Q: The target is a putative acyl-CoA thioester hydrolase: MPGKQHEVNFRFLAQPTDVNFGGKVHGGMVMKWIDQAGYACAVAWSGAYCVTASVSGIQFVKPILIGDMVTVRARLIHTGRSSMHMAVDVLARDLRSDEHRLATSCVMVFVALDAPEGKPTPVPTWQPRDDHERLLQEQAMKLMNLSKEMEQLVDAHVAEGV

The starting design is a 91-residue minibinder: SEQESARPAVAVLPKGDSLSDEEYSSVSKAIFLLAQGAVEGDEEVAKENAELISAAYSKMSPEQRESLKNFLAAFAPRSEHVRKLLEEAER

Here is the predicted structure of the unmutated complex.
Amino acid sequence: MPGKQHEVNFRFLAQPTDVNFGGKVHGGMVMKWIDQAGYACAVAWSGAYCVTASVSGIQFVKPILIGDMVTVRARLIHTGRSSMHMAVDVLARDLRSDEHRLATSCVMVFVALDAPEGKPTPVPTWQPRDDHERLLQEQAMKLMNLSKEMEQLVDAHVAEGV
Amino acid sequence: SEQESARPAVAVLPKGDSLSDEEYSSVSKAIFLLAQGAVEGDEEVAKENAELISAAYSKMSPEQRESLKNFLAAFAPRSEHVRKLLEEAER
Repeated sequence: MPGKQHEVNFRFLAQPTDVNFGGKVHGGMVMKWIDQAGYACAVAWSGAYCVTASVSGIQFVKPILIGDMVTVRARLIHTGRSSMHMAVDVLARDLRSDEHRLATSCVMVFVALDAPEGKPTPVPTWQPRDDHERLLQEQAMKLMNLSKEMEQLVDAHVAEGV
Repeated sequence: SEQESARPAVAVLPKGDSLSDEEYSSVSKAIFLLAQGAVEGDEEVAKENAELISAAYSKMSPEQRESLKNFLAAFAPRSEHVRKLLEEAER
């Protein structure tokens, strides 16, 4: 149901197939999980086909080890007309502990389309429920403005032929 | 007490007593991949993971089944495999 699910959490054990040598989950796998969770949350919120528009502020804070319980959390923190801004976090926990470690965080933007190669379509408006969510929304809006400035710099660089 | 850590996390599949950590991890990952397959139109990924979830239904608690149903409802328009799972959850 569109406009009902603004947060998703996926939990699973980090497997030997997720890691490089040394038993730590490598960054490429973590980035795949982040994209998948953000995407699932965007579809759950909009009920539409979605595309990833940007990923900002990826921070790899702590390692994820084989056998950790991994939580990939995607939370909607701002909506535009057809866009959804997601705070995406990866938490890790040793099964013998109840302490969750923040391993990775980022903000993603998804755009809803009316068909797989279609045009942007409106999404339900998300409203913060408390002061914490309001602060997350303010943070998303700041990142959106910074991302627009970065896009302008990148576009200018590419337009110069290199 | 703990302020931020006390906010309930909305797990797509709540951890219960009925599944081992390995079973829980496998089913939770299958839900993750089913959603991806449904959206991307990857019939093989959607089918395989829907079957893994279906095989675990008898071990799921009513809470787990309800949470799964609420999450997957958004994906039903895109996948017959999701629709079939939702029909099983209604029985």

How does it sit on the target?

A: All structures and binding outcomes here are computed, not measured. The binder's helix 2 supplies much of the interface. Its Y24, S25 and S28 meet a target strand along R11, F12 and L13, its K29 pairs with target D18, and its F32 nestles among target F10, F12, W33, Q36 and A37. From helix 4, binder F71 covers target V8 and F10, while binder A74 and F75 lean against a target helix at A40, V43 and A44. A binder loop adds backbone hydrogen bonds with target N9. This design is our first reference, the one a candidate has to beat.

Q: Does the binder change K29P tend to improve or spoil binding?

A: It spoils predicted binding badly. K29, in helix 2, lies against target F12 and forms a salt bridge with target D18. With proline there, the binder cannot be placed reliably. Proline lacks both the charge and the backbone NH that a helix needs, so either loss could be responsible. K29 stays.

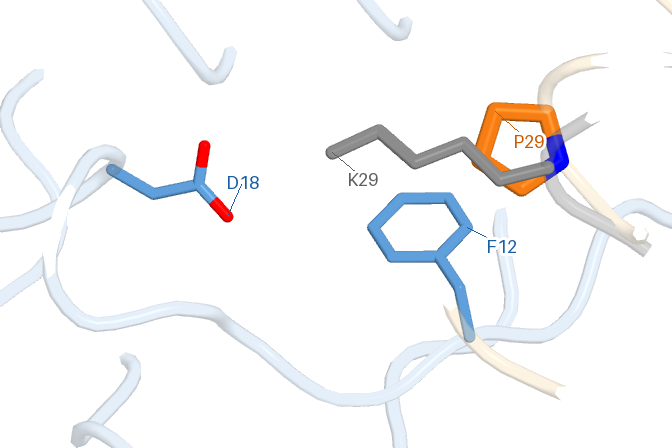
K29P, with the old side chain in gray, the new one in orange and target F12 and D18 in blue. Each close-up shows one of several predicted models, with close polar atoms joined by dashes; only those that persist from model to model count as bonds in the text.

Q: Is it true that Y24G/F71Y/A74E binds more poorly than the reference, or not?

A: Yes, it is predicted to bind far more poorly. In the reference, Y24 of helix 2 rests on target R11 and M69, while F71 and A74 of helix 4 cover target V8, F10 and A44. The candidate has no dependable bound structure. Removing a ring and putting a hydroxyl and a charge against nonpolar surface could all hurt, but their effects cannot be separated. None is kept.

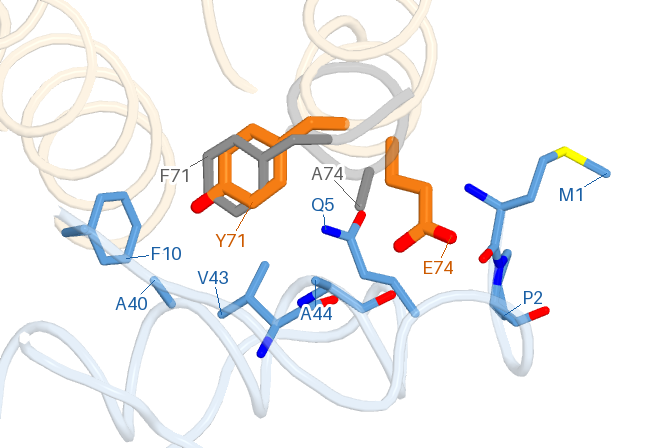
F71Y and A74E, laid onto the earlier design's pose, with target residues including F10, A40, V43 and A44.

Q: Would you keep V10S or drop it?

A: Either way, since predicted binding hardly shifts. Binder V10, in the loop, hydrogen-bonds through its backbone to target N9, whereas serine sits against target E7 instead. The valine side chain seems to contribute little, and the reference stays as it is.

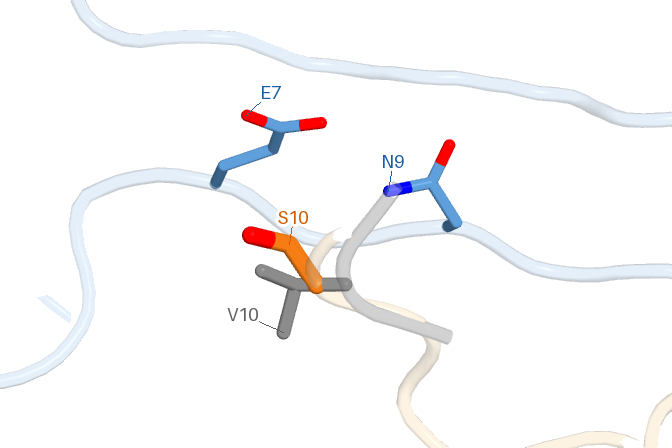
V10S beside target E7 and N9.

Q: Judge K29V: does binding drop, hold or climb?

A: It drops sharply in the prediction. No trustworthy arrangement of the complex emerges. Valine cannot reproduce lysine's salt bridge to target D18, and its short, branched shape may suit both helix 2 and target F12 less well. Since proline also fares badly, lysine's reach and charge probably matter, though both replacements are also poorer helix formers. K29 remains.

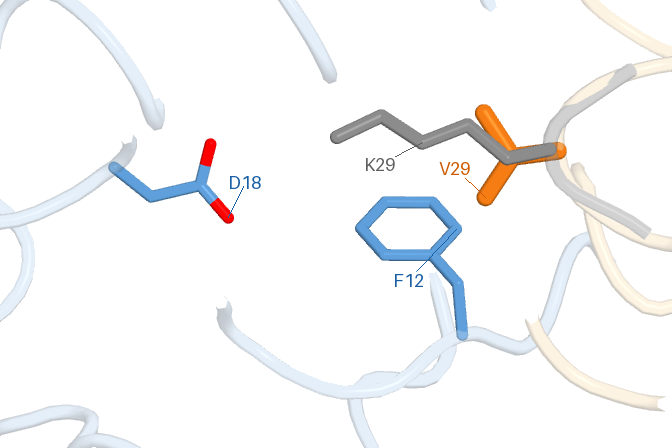
K29V, laid onto the earlier design's pose, with target F12 and D18.

Q: How would F71H change the interaction with the target?

A: It would be expected to weaken it greatly. Binder F71 extends from helix 4 onto target V8 and F10, and with histidine the binder's position becomes uncertain. Histidine keeps a flat ring but is smaller and more polar, probably a poor match for that greasy patch. The candidate is set aside.

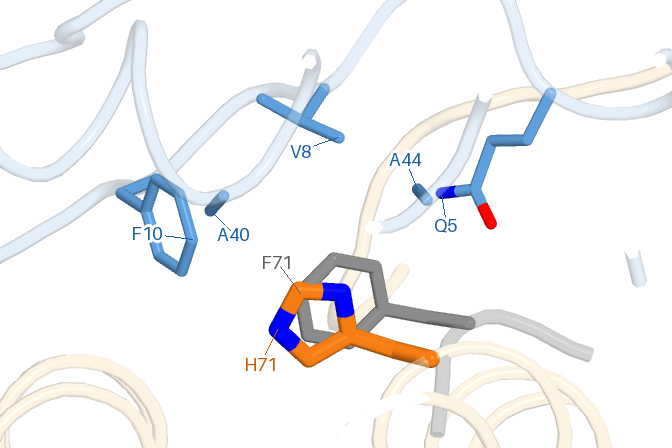
F71H among target Q5, V8, F10, A40 and A44.

Q: Where does L33E stand relative to the reference?

A: Far ahead in predicted binding. Binder L33, in helix 2, only grazes target Q36, whereas glutamate forms a salt bridge with target K32. Elsewhere, binder Q36 loses its hydrogen bond to target Q36, and binder V39 loses its packing against target V43. Turning an underused hydrophobic side chain into a charge partner apparently outweighs those losses. The L33E candidate becomes the reference.

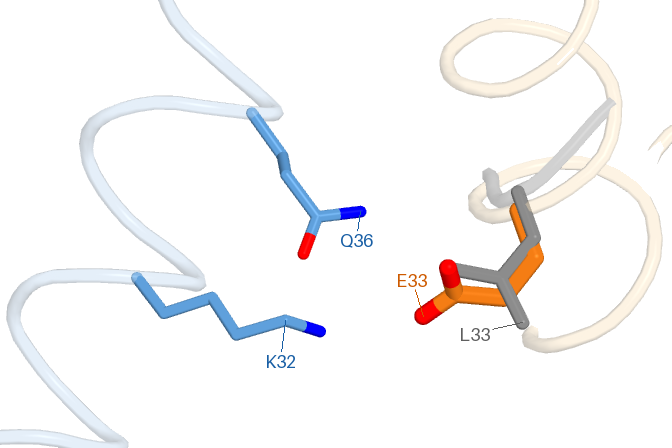
L33E with target K32 and Q36.

Q: Does F32M tend to improve binding or spoil it?

A: It improves modelled binding. At this helix 2 position, methionine keeps the ring's contacts with target F10, F12 and Q36 but gives up those with W33 and A37. Meanwhile, binder Q36 regains its hydrogen bond to target Q36, and binder V39 settles against target V43 and Y49. A flexible, still nonpolar side chain may let the rest of the helix seat better. F32M joins L33E in the reference.

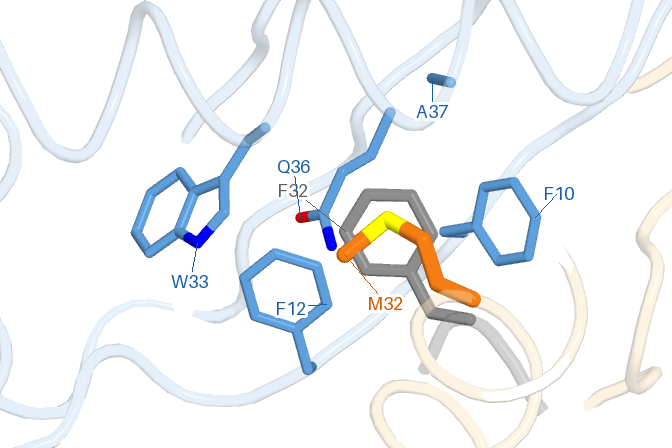
F32M among target F10, F12, W33, Q36 and A37.

Q: Is it true that A9S binds more poorly than the reference, or not?

A: No, predicted binding is comparable. Binder A9, in the loop, brushes target E7 and N9, and serine makes a hydrogen bond to that E7. Such a bond may gain little because it replaces bonds to water. The reference keeps alanine.

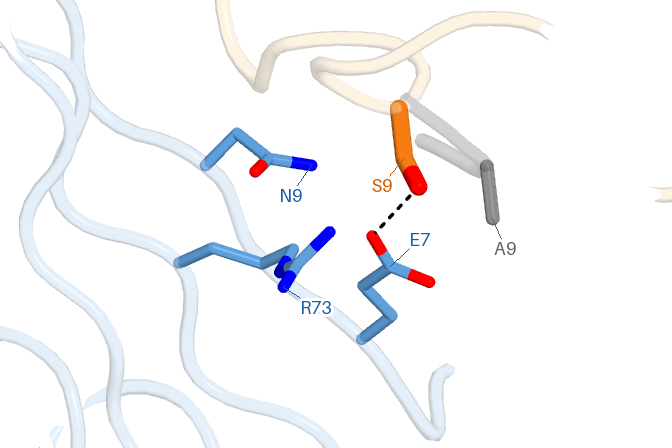
A9S with target E7, N9 and R73.

Q: Would you keep or drop A74G?

A: Drop it, as predicted binding suffers. In the reference, A74 of helix 4 lightly touches target V43 and A44. Glycine retains only the faint V43 contact, although binder Q36 now rests against target Y39. These small shifts hardly explain the result; glycine's tendency to loosen helices may matter more.

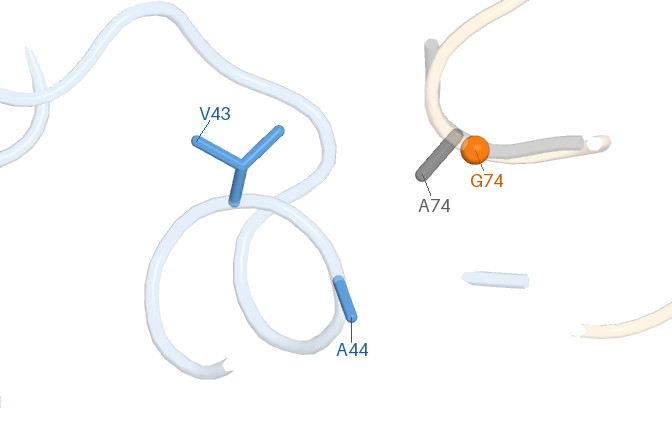
A74G beside target V43 and A44.

Q: Judge K15P: does binding drop, hold or climb?

A: It holds steady in the prediction. Binder K15 has no lasting contact with the target, and proline only just reaches target R11. A loop at the margin of the interface can presumably absorb a proline more easily than helix 2 can at position 29. The reference is unchanged.

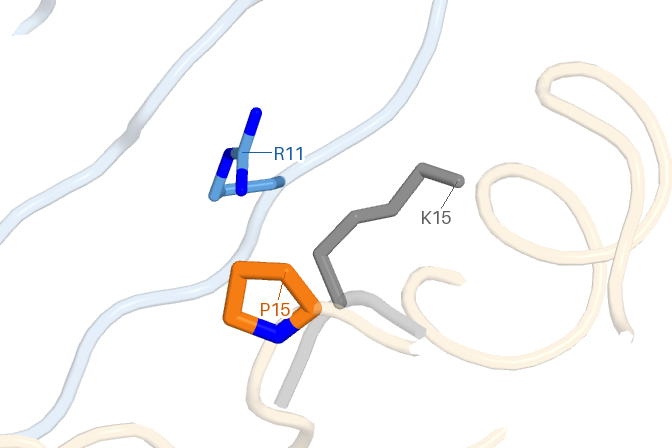
K15P near target R11.

Q: How would F71M change the interaction?

A: It would weaken it greatly, by the prediction. In the reference, binder F71 covers target V8, F10 and A40. Methionine keeps V8 and A40 but loses F10. Binder I31 moves into contact with that F10, and binder A74 takes over from binder V39 against target V43, evidently without making up the difference. Taken with F71H, this suggests that the site needs a large nonpolar ring. F71 stays.

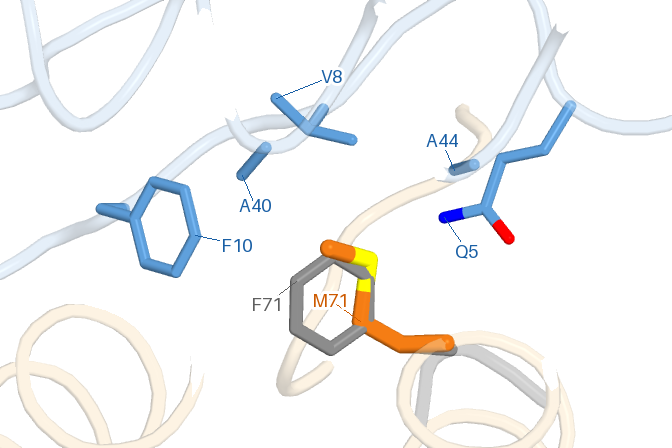
F71M among target Q5, V8, F10, A40 and A44.

Q: Where does F75Y stand against the reference?

A: Level with it in computed binding. Binder F75, in helix 4, lies on target A40 and V43, and tyrosine keeps only V43. Binder M32 gains contact with target W33, while binder V39 and F71 lose target V43 and V8, respectively. The extra hydroxyl seems to be accommodated without net benefit, so the reference retains F75.

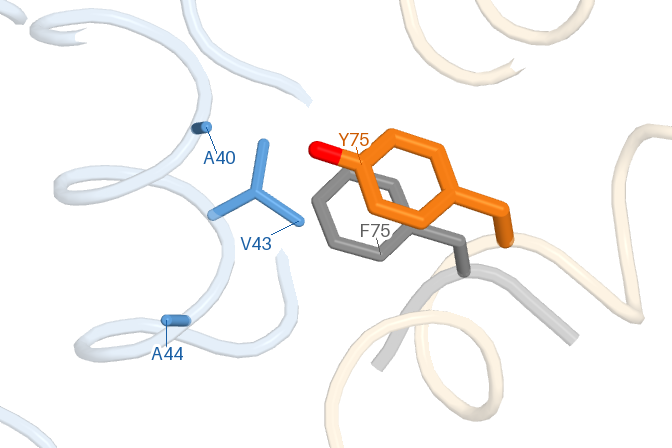
F75Y with target A40, V43 and A44.

Q: Does V10N/M32Y/F71T tend to improve or spoil binding?

A: It spoils predicted binding severely, and none of it is carried forward. In the reference, binder V10 skims target E7, V8 and N9; binder M32 fits against target F10, F12 and Q36; and binder F71 covers target V8, F10 and A40. The candidate yields no reliable complex to compare. Losing the ring at 71 is a plausible cause, given the other changes there, but a bulky tyrosine at 32 or the loop asparagine could contribute.

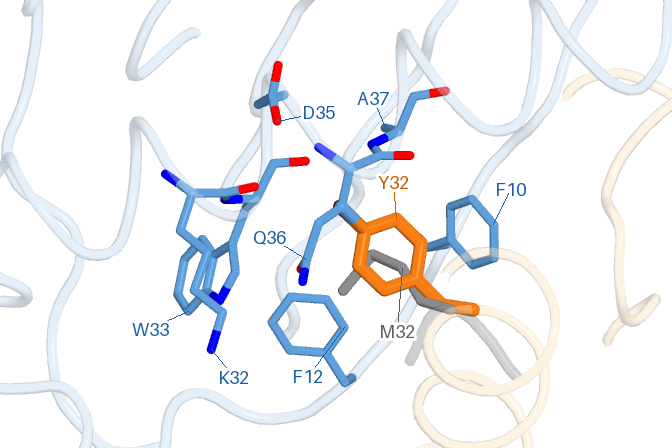
M32Y with target residues including F10, F12, W33 and Q36.

Q: Is it true that F75M binds more poorly than the reference, or not?

A: Yes, its predicted binding is far poorer. Methionine holds on to target V43 but loses A40, while binder I31 and M32 gain contact with target F10 and W33, respectively. Tyrosine also loses A40 and is tolerated, so that loss alone is no explanation. More likely, a broad, rigid ring covers this face of the target helix better than a flexible chain. F75 stays.

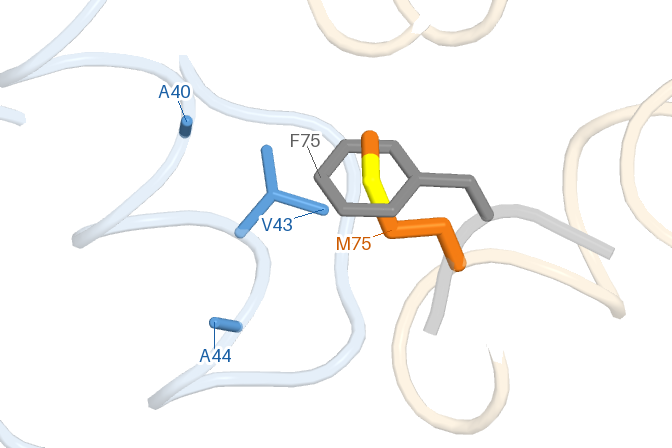
F75M with target A40, V43 and A44.

Q: Would you keep P8A/A9S/R78F or drop it?

A: Keep it, since predicted binding improves. In the binder loop, P8 rests on target R11, whereas alanine only brushes target K4. Position 9 goes from faint contact with target E7 and N9 to faint contact with E7 alone. In helix 4, R78 lies against target A48, and phenylalanine reaches both A48 and V43. Wider nonpolar coverage could explain the gain, and A9S alone makes little difference, but no single change can be credited. This candidate becomes the reference.

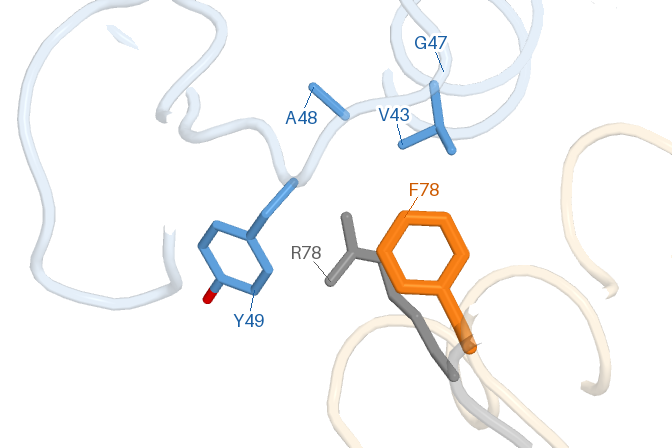
R78F with target V43, G47, A48 and Y49.

Q: Which design is best overall?

A: The one carrying P8A/A9S/F32M/L33E/R78F. It is predicted to bind far better than the start, with a confidently modelled interface. Its sequence is: SEQESARASVAVLPKGDSLSDEEYSSVSKAIMELAQGAVEGDEEVAKENAELISAAYSKMSPEQRESLKNFLAAFAPFSEHVRKLLEEAER

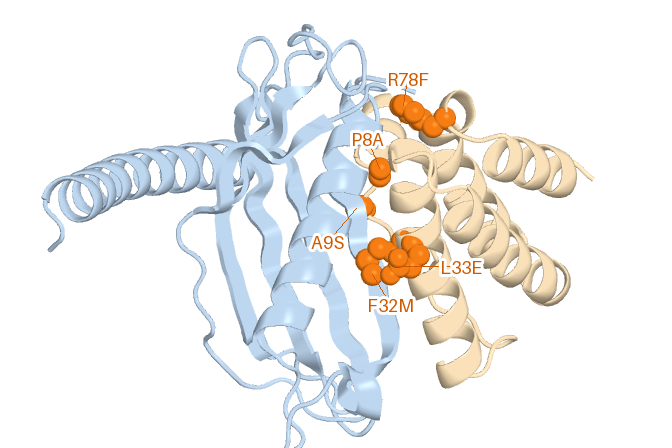
The final complex, with the target in pale blue, the binder in pale orange and side chains that differ from the start as orange spheres.

Q: What does this target want from a binder?

A: The predictions favor a nonpolar core flanked by charge pairs. On binder helix 2, that means lysine at 29 for target D18, glutamate at 33 for target K32, and methionine in preference to phenylalanine at 32, against target F10 and F12. On helix 4, they favor phenylalanine at 71 over target V8, F10 and A40, alanine rather than glycine at 74, and an aromatic ring at 75 against target V43. Phenylalanine at 78 may extend that surface, though its support comes only from a combined change. Binder loop positions 9, 10 and 15 tolerate the single changes tried. The predictions argue against proline or valine at 29, histidine at 71, and methionine in place of the ring at either 71 or 75.